# Reading a minibinder interface on a GNAT acetyltransferase

A tryptophan juts from a largely hydrophobic helical patch on the target, a GNAT family acetyltransferase from Actinomycetes. A 94-residue minibinder meets this patch with its first and third helices. All structures and binding effects here are computed, not measured.

Target: MDTIVRPCTAADRPALRELLPRVGEGSPSGRLWGHPESEADIYLFAYVDADPESVLLAESGGRLVGYLAGDLGAGALPAESVRMERAMREHRLMTRPATWGFFARAAMDGLGGFIRRRPSAGELTDPRWPAHLHVNLVPEARGTGAAEMLMRGWFERLREKGVPGCHLQTLVENGRAVRFFTRMGFRPHGPTPLVPGIRHDGRRLHQLTMVRET

Starting binder: SLDKANEVQVKYMRKMKETMELFRDDSKSKEEKRAFLDKVLDEYLKDYKEYLVEGYLEAKKNGEDVKDMKIMVKLFGFIMNKFFGVQDKNLEKM

Folding the sequences together gives this model.
Amino acid sequence: MDTIVRPCTAADRPALRELLPRVGEGSPSGRLWGHPESEADIYLFAYVDADPESVLLAESGGRLVGYLAGDLGAGALPAESVRMERAMREHRLMTRPATWGFFARAAMDGLGGFIRRRPSAGELTDPRWPAHLHVNLVPEARGTGAAEMLMRGWFERLREKGVPGCHLQTLVENGRAVRFFTRMGFRPHGPTPLVPGIRHDGRRLHQLTMVRET
Amino acid sequence: SLDKANEVQVKYMRKMKETMELFRDDSKSKEEKRAFLDKVLDEYLKDYKEYLVEGYLEAKKNGEDVKDMKIMVKLFGFIMNKFFGVQDKNLEKM
């Protein structure tokens, strides 16, 4: 089956909602605080709202198999902290038992990092790489070339818009993702701080920021 | 209500972040940092009592199932107590 890549439109929201449970399956960070709807609002639908033409969809056999949520860095996307606080209010996250483990761990990790004067996880704010992206695929689309097609579509959009570079955050421990992004021309940049609240098999994970010039 | 309990928790998660940012700002004096922390603590103690503790006790008095609410109130209290303890020690070191 041939994979195609195209920009998102408003009509794609229902199909994206159906896709979301499938893209998180089996990944080390596939569940954050345990409320998929608010996670989607922060890391996908805010991007669709801000600039749907920078959200690229991968289709195979007439079905969505993945997406790349891009932000050109032009200021249309609210900061992650603003999106998080909005989601906490709209979804009443602090009263949901499923989220308490994550938030308690995140608070303790944050206090520990503050005491130890360690760099904190967060967004890169460097004008050399103003754009950023998130890329996600269903498991069966991994290794099919779909991720590369999404990335090349994204690189083309950055060229068309005259954007000098982009960055992404992944996990130091996600060797597959790191190898893929390296092959696509990204390189590590900056410190690798603890990601607050996330555990995988009892282990702490570390943020890896990677950058690429257009 | 649970809406108020959520709002209080969101507020003080933000205040923790603001406090840590203030404490990393070397242009602020020890006295400024102490005053800010004391104000946050005073506001927190009132809101925690009124909207978390008393909200829990009222629900319990009315015969509601309060198992999750009890855990929520205790967990948030523990987190905030730890936070204030850390910041108080940081001020002593200045």

Every substitution is in the binder, and each mutant is built from and compared with the best design so far.

## 1. M13W and K82I

Q: Binder M13 (helix 1) rests on target M94 and F103, and K82 (helix 3) on target M108 and L111. Do M13W and K82I tighten or loosen the modelled complex?

A: They tighten it, and both carry forward. W13 touches target M88, F103, A106 and A107, while I82 keeps only M108. The broad indole plausibly covers more hydrophobic surface, though neither substitution is tested alone.

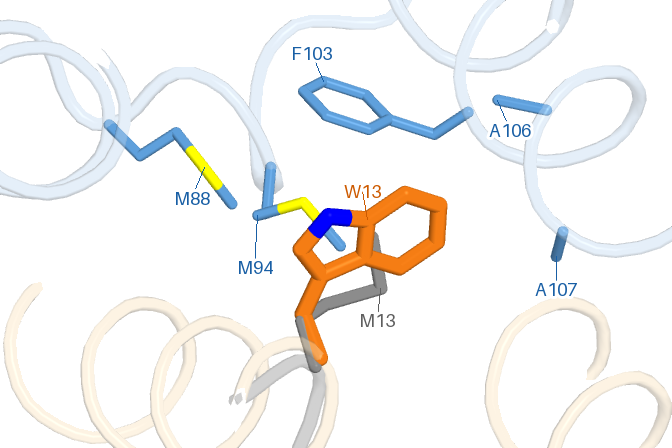
M13W near target M88, M94, F103, A106 and A107, with the old side chain gray, the new one orange and target residues blue. Only one of the repeated predictions is pictured each time, with dashes for its possible hydrogen bonds; only those that persist from model to model count as bonds in the text.

## 2. Q9M and W13F

Q: In helix 1, Q9 touches target M94, and W13 spans target M88, F103, A106 and A107. Do Q9M and W13F leave predicted affinity intact?

A: No, it drops. M9 still meets M94, but F13 misses both alanines, suggesting that the smaller ring falls short.

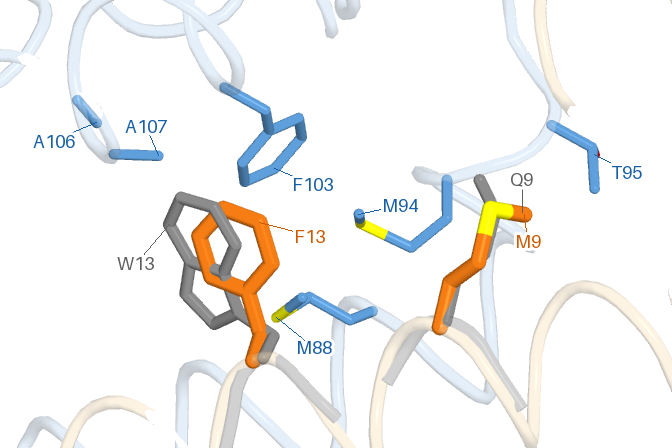
W13F and Q9M near target M88, M94, F103, A106 and A107.

## 3. R14K and D68M

Q: R14 (helix 1) forms a salt bridge with target E85, near target R89's like charge. D68 (helix 3) grazes target P97 and W100. Would the R14K/D68M mutant be expected to outcompete the best design so far?

A: No, it would plausibly lose by far. The model cannot place it confidently, so no contacts explain why.

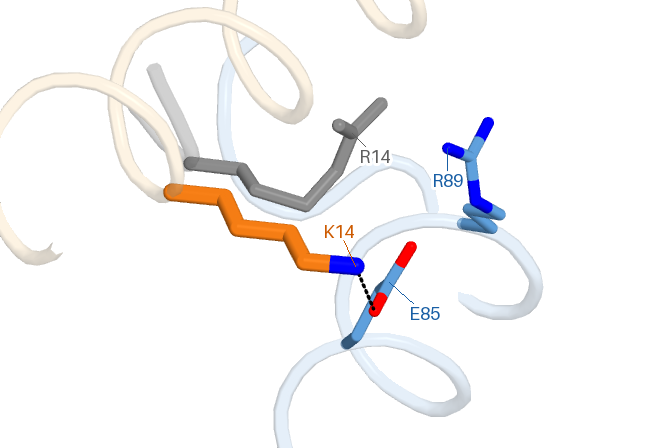
R14K near target E85 and R89.

## 4. N6F and M72F

Q: N6 (helix 1) hydrogen-bonds to the target backbone at M88 and M94, and M72 (helix 3) touches target T95 and W100. Do N6F and M72F improve predicted recognition?

A: No, it worsens sharply, with no reliable pose. Phenylalanine's side chain cannot make asparagine's hydrogen bonds, which is one possible cause.

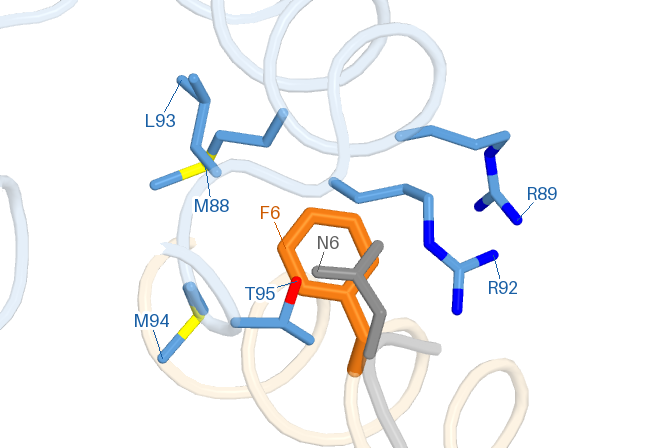
N6F near target M88, R92, M94 and T95.

## 5. Q9D and W13M

Q: Q9 borders target M94, and W13 covers the patch around target F103. Claim: Q9D with W13M gives a better predicted binder. Agree or disagree?

A: Disagree; it is predicted to bind far worse, and its placement is uncertain. M13 is tolerated in the starting design, so the new charge beside hydrophobic M94 is a reasonable suspect.

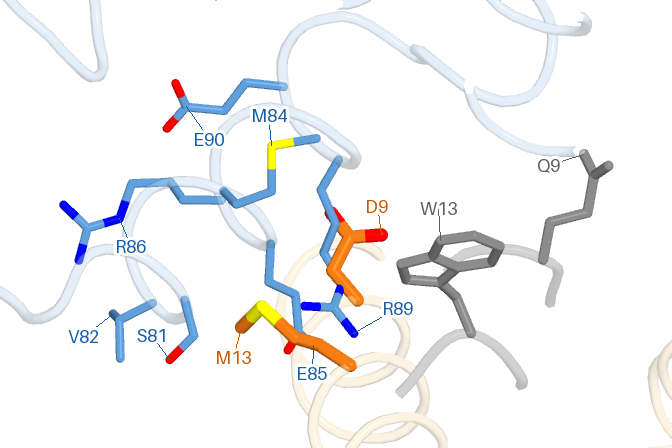
W13M and Q9D, laid onto the earlier design's pose, with target M84, E85, R86 and R89.

## 6. D3E and M72I

Q: D3 (helix 1) forms a salt bridge with target R92, and M72 touches target T95 and W100. Is the predicted effect of D3E and M72I enhancing, neutral or detrimental?

A: Strongly detrimental. E3 only brushes R92, while I72 keeps both partners. The longer acid may misplace its charge, or the branched isoleucine may fit poorly.

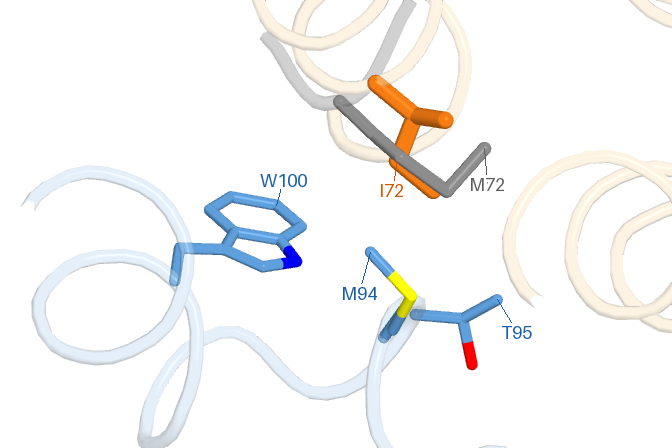
M72I near target M94, T95 and W100.

## 7. M20F and V86W

Q: M20 (helix 1) leans on target F114, and V86 (helix 3) on target I115. Do M20F and V86W tighten or loosen the modelled complex?

A: They loosen it greatly. F20 adds target G110 and L111, and W86 adds L111 and F114. However, binder N6 loses its hydrogen bond to target M94, and binder I79 and F83 lose contacts. The extra bulk may displace both helices.

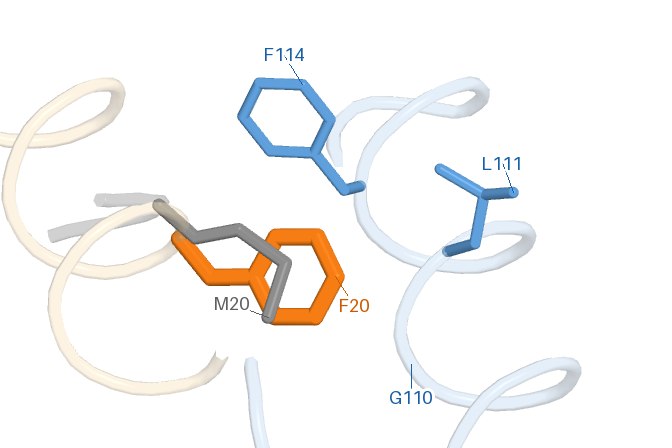
M20F near target G110, L111 and F114.

## 8. F83L and V86Q

Q: In helix 3, F83 meets target L111, and V86 meets target I115. Do F83L and V86Q preserve predicted affinity?

A: No, it falls. Both contacts survive and Q86 also reaches L111, but binder I79 leaves target M108. A smaller side chain and a polar one may cover this oily surface less well.

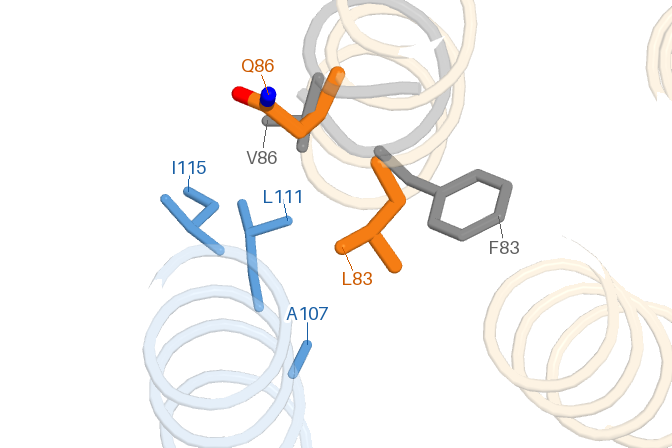
V86Q and F83L near target A107, L111 and I115.

## 9. S1G and Q9M

Q: S1, at the binder's tip, has no lasting target contact, and Q9 touches target M94. Would the S1G/Q9M mutant be expected to outcompete the best design so far?

A: Yes, plausibly, and both substitutions carry forward. G1 stays clear of the target, M9 rests on M94, and binder W13 now reaches M94 too. Methionine probably suits this nonpolar neighbour, which also points to W13F as the problem in mutant 2.

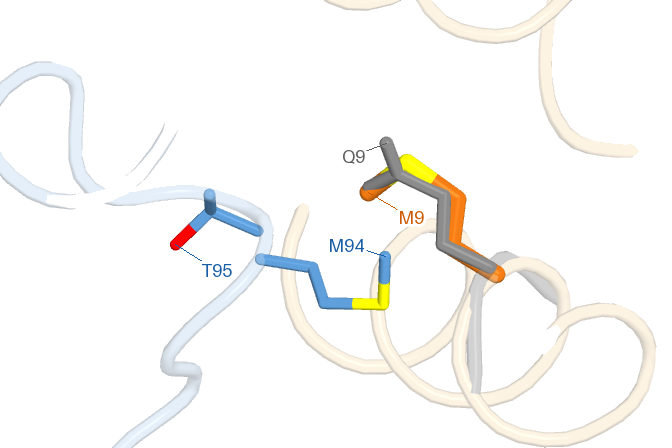
Q9M near target M94 and T95.

## 10. D68Y and F76R

Q: In helix 3, D68 touches target P97, and F76 touches target M94. Do D68Y and F76R improve predicted recognition?

A: No, it becomes much worse. Y68 adds target W100, but R76 scarcely reaches M94. Replacing a ring with a charge may disrupt that hydrophobic cluster.

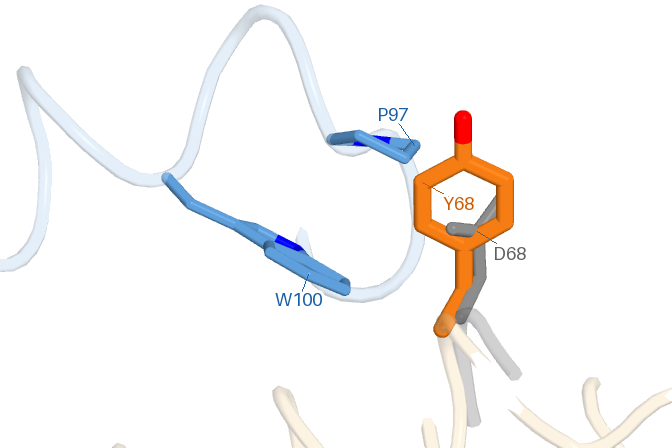
D68Y near target P97 and W100.

## 11. L2M and N6G

Q: L2 (helix 1) skims target R92 and T95, while N6 bonds to the target backbone at M88 and M94. Claim: L2M with N6G gives a better predicted binder. Agree or disagree?

A: Disagree; predicted binding is far worse, with no dependable pose. Like phenylalanine, glycine lacks the amide, again suggesting that those hydrogen bonds matter.

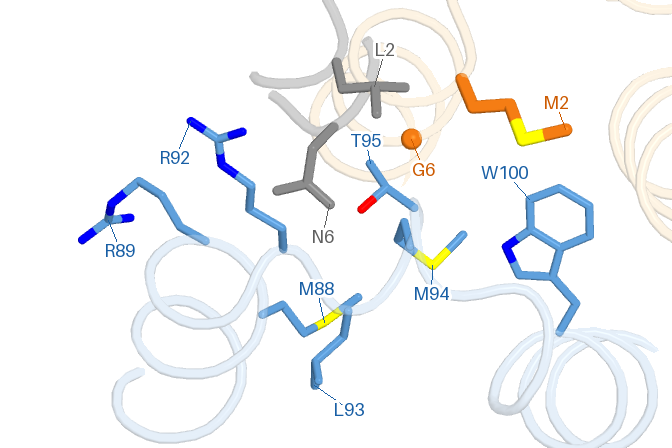
N6G and L2M near target M88, R92, M94 and T95.

## 12. W13Q and I71H

Q: W13 contacts target M88, M94, F103, A106 and A107, and I71 (helix 3) contacts target W100. Is the predicted effect of W13Q and I71H enhancing, neutral or detrimental?

A: Markedly detrimental. H71 stays on W100, but Q13 retains only M88. Smaller, polar glutamine probably leaves the hydrophobic patch uncovered.

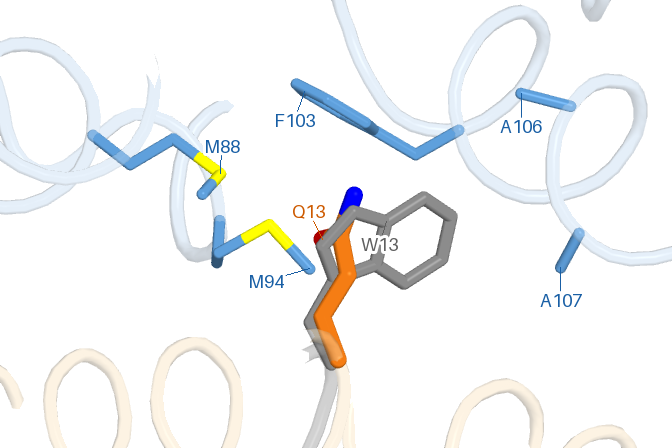
W13Q near target M88, M94, F103, A106 and A107.

## 13. R14A and M72Y

Q: R14 pairs with target E85, and M72 lies against target T95 and W100. Do R14A and M72Y tighten or loosen the modelled complex?

A: They loosen it. Y72 keeps both contacts, while A14 hardly reaches E85. The lost salt bridge may contribute, although the complex still forms in the model.

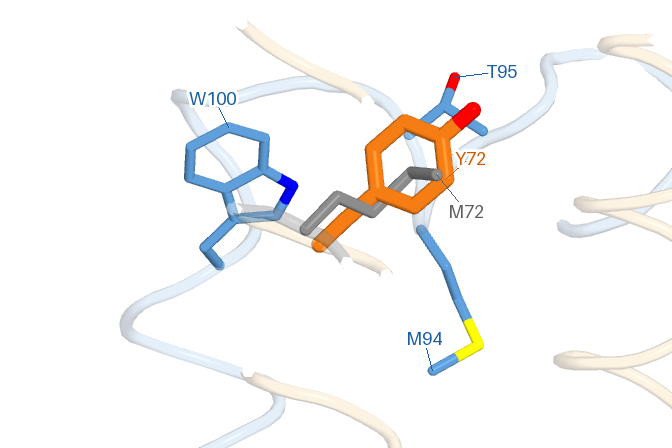
M72Y near target M94, T95 and W100.

## 14. M9F and R14H

Q: M9 rests on target M94, and R14 pairs with target E85. Do M9F and R14H leave predicted affinity intact?

A: No, it drops steeply. F9 adds target T95, and H14 touches E85 without a salt bridge. Binder L75 and F76 lose target W100 and M94 respectively, so the rigid ring at position 9 may crowd helix 3.

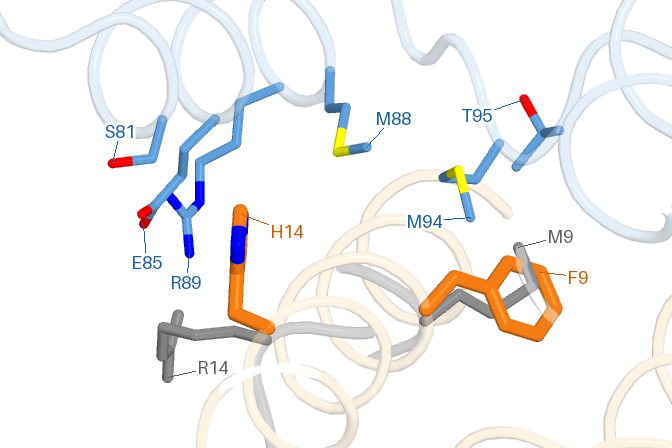
R14H and M9F near target E85, R89, M94 and T95.

## 15. D68S and L75D

Q: In helix 3, D68 meets target P97, and L75 meets target W100. Would the D68S/L75D mutant be expected to outcompete the best design so far?

A: No, it would plausibly lose heavily. S68 only grazes P97. D75 hydrogen-bonds to W100, but binder I71 loses that ring. One hydrogen bond probably cannot repay placing a charge among nonpolar residues.

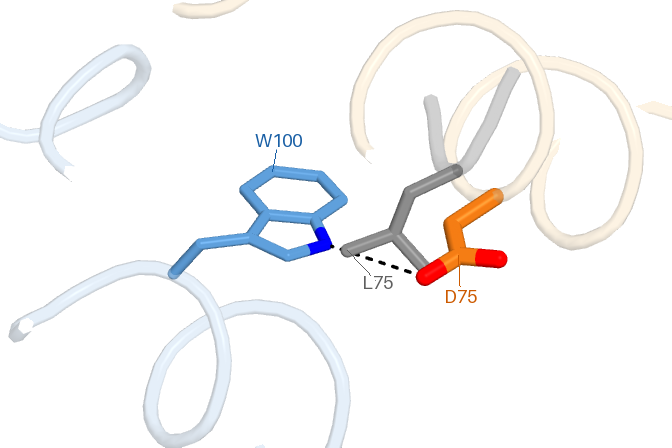
L75D beside target W100.

## 16. F23Y and I79A

Q: F23 (helix 1) touches target F114, and I79 (helix 3) touches target A104 and M108. Do F23Y and I79A improve predicted recognition?

A: No, it worsens greatly. Y23 still meets F114, whereas A79 has no stable target contact, probably leaving a gap.

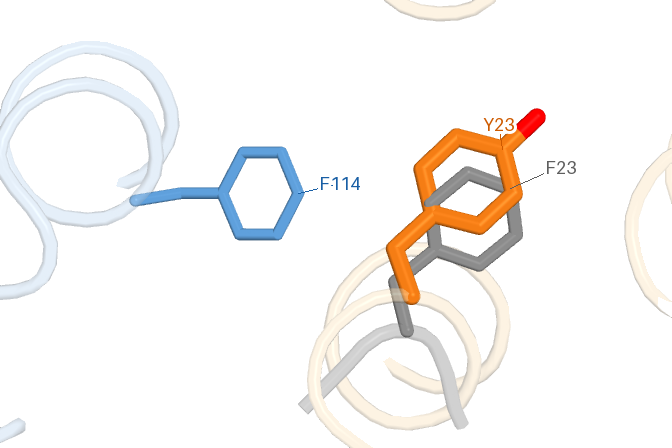
F23Y beside target F114.

## What this target wants

The best design overall is mutant 9, carrying S1G, Q9M, M13W and K82I. Its modelled interface is confident, and it is predicted to bind far better than the start.

Final binder: GLDKANEVMVKYWRKMKETMELFRDDSKSKEEKRAFLDKVLDEYLKDYKEYLVEGYLEAKKNGEDVKDMKIMVKLFGFIMNIFFGVQDKNLEKM

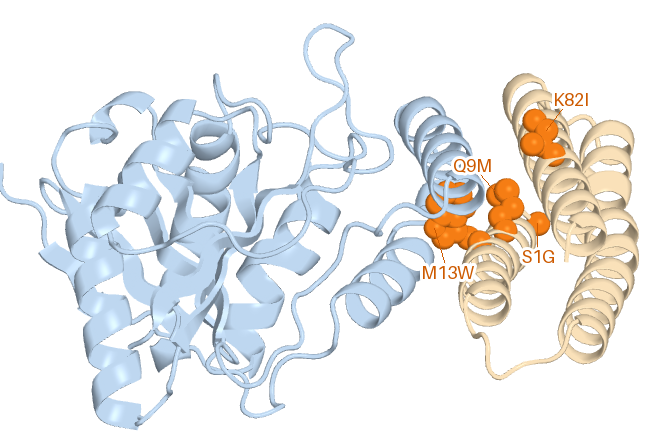
The final complex, with the target pale blue, the binder pale orange and side chains that differ from the start as orange spheres.

Substitutions come in pairs, so individual preferences are inferences. The predictions favor a hydrophobic centre, with binder W13 across target M88, F103, A106 and A107, and binder M9 and F76 against target M94. Along helix 3, they favor nonpolar I71, M72 and L75 around target W100, I79 against target A104 and M108, and F83 and V86 against target L111 and I115.

At the polar end, they favor keeping binder N6 for backbone hydrogen bonds, D3 opposite target R92, and R14 opposite target E85.

They disfavor charges at binder positions 9, 75 and 76, smaller side chains at 13 and 79, and large rings at 20 and 86 together. Added contacts do not guarantee better predicted binding, especially when others are lost.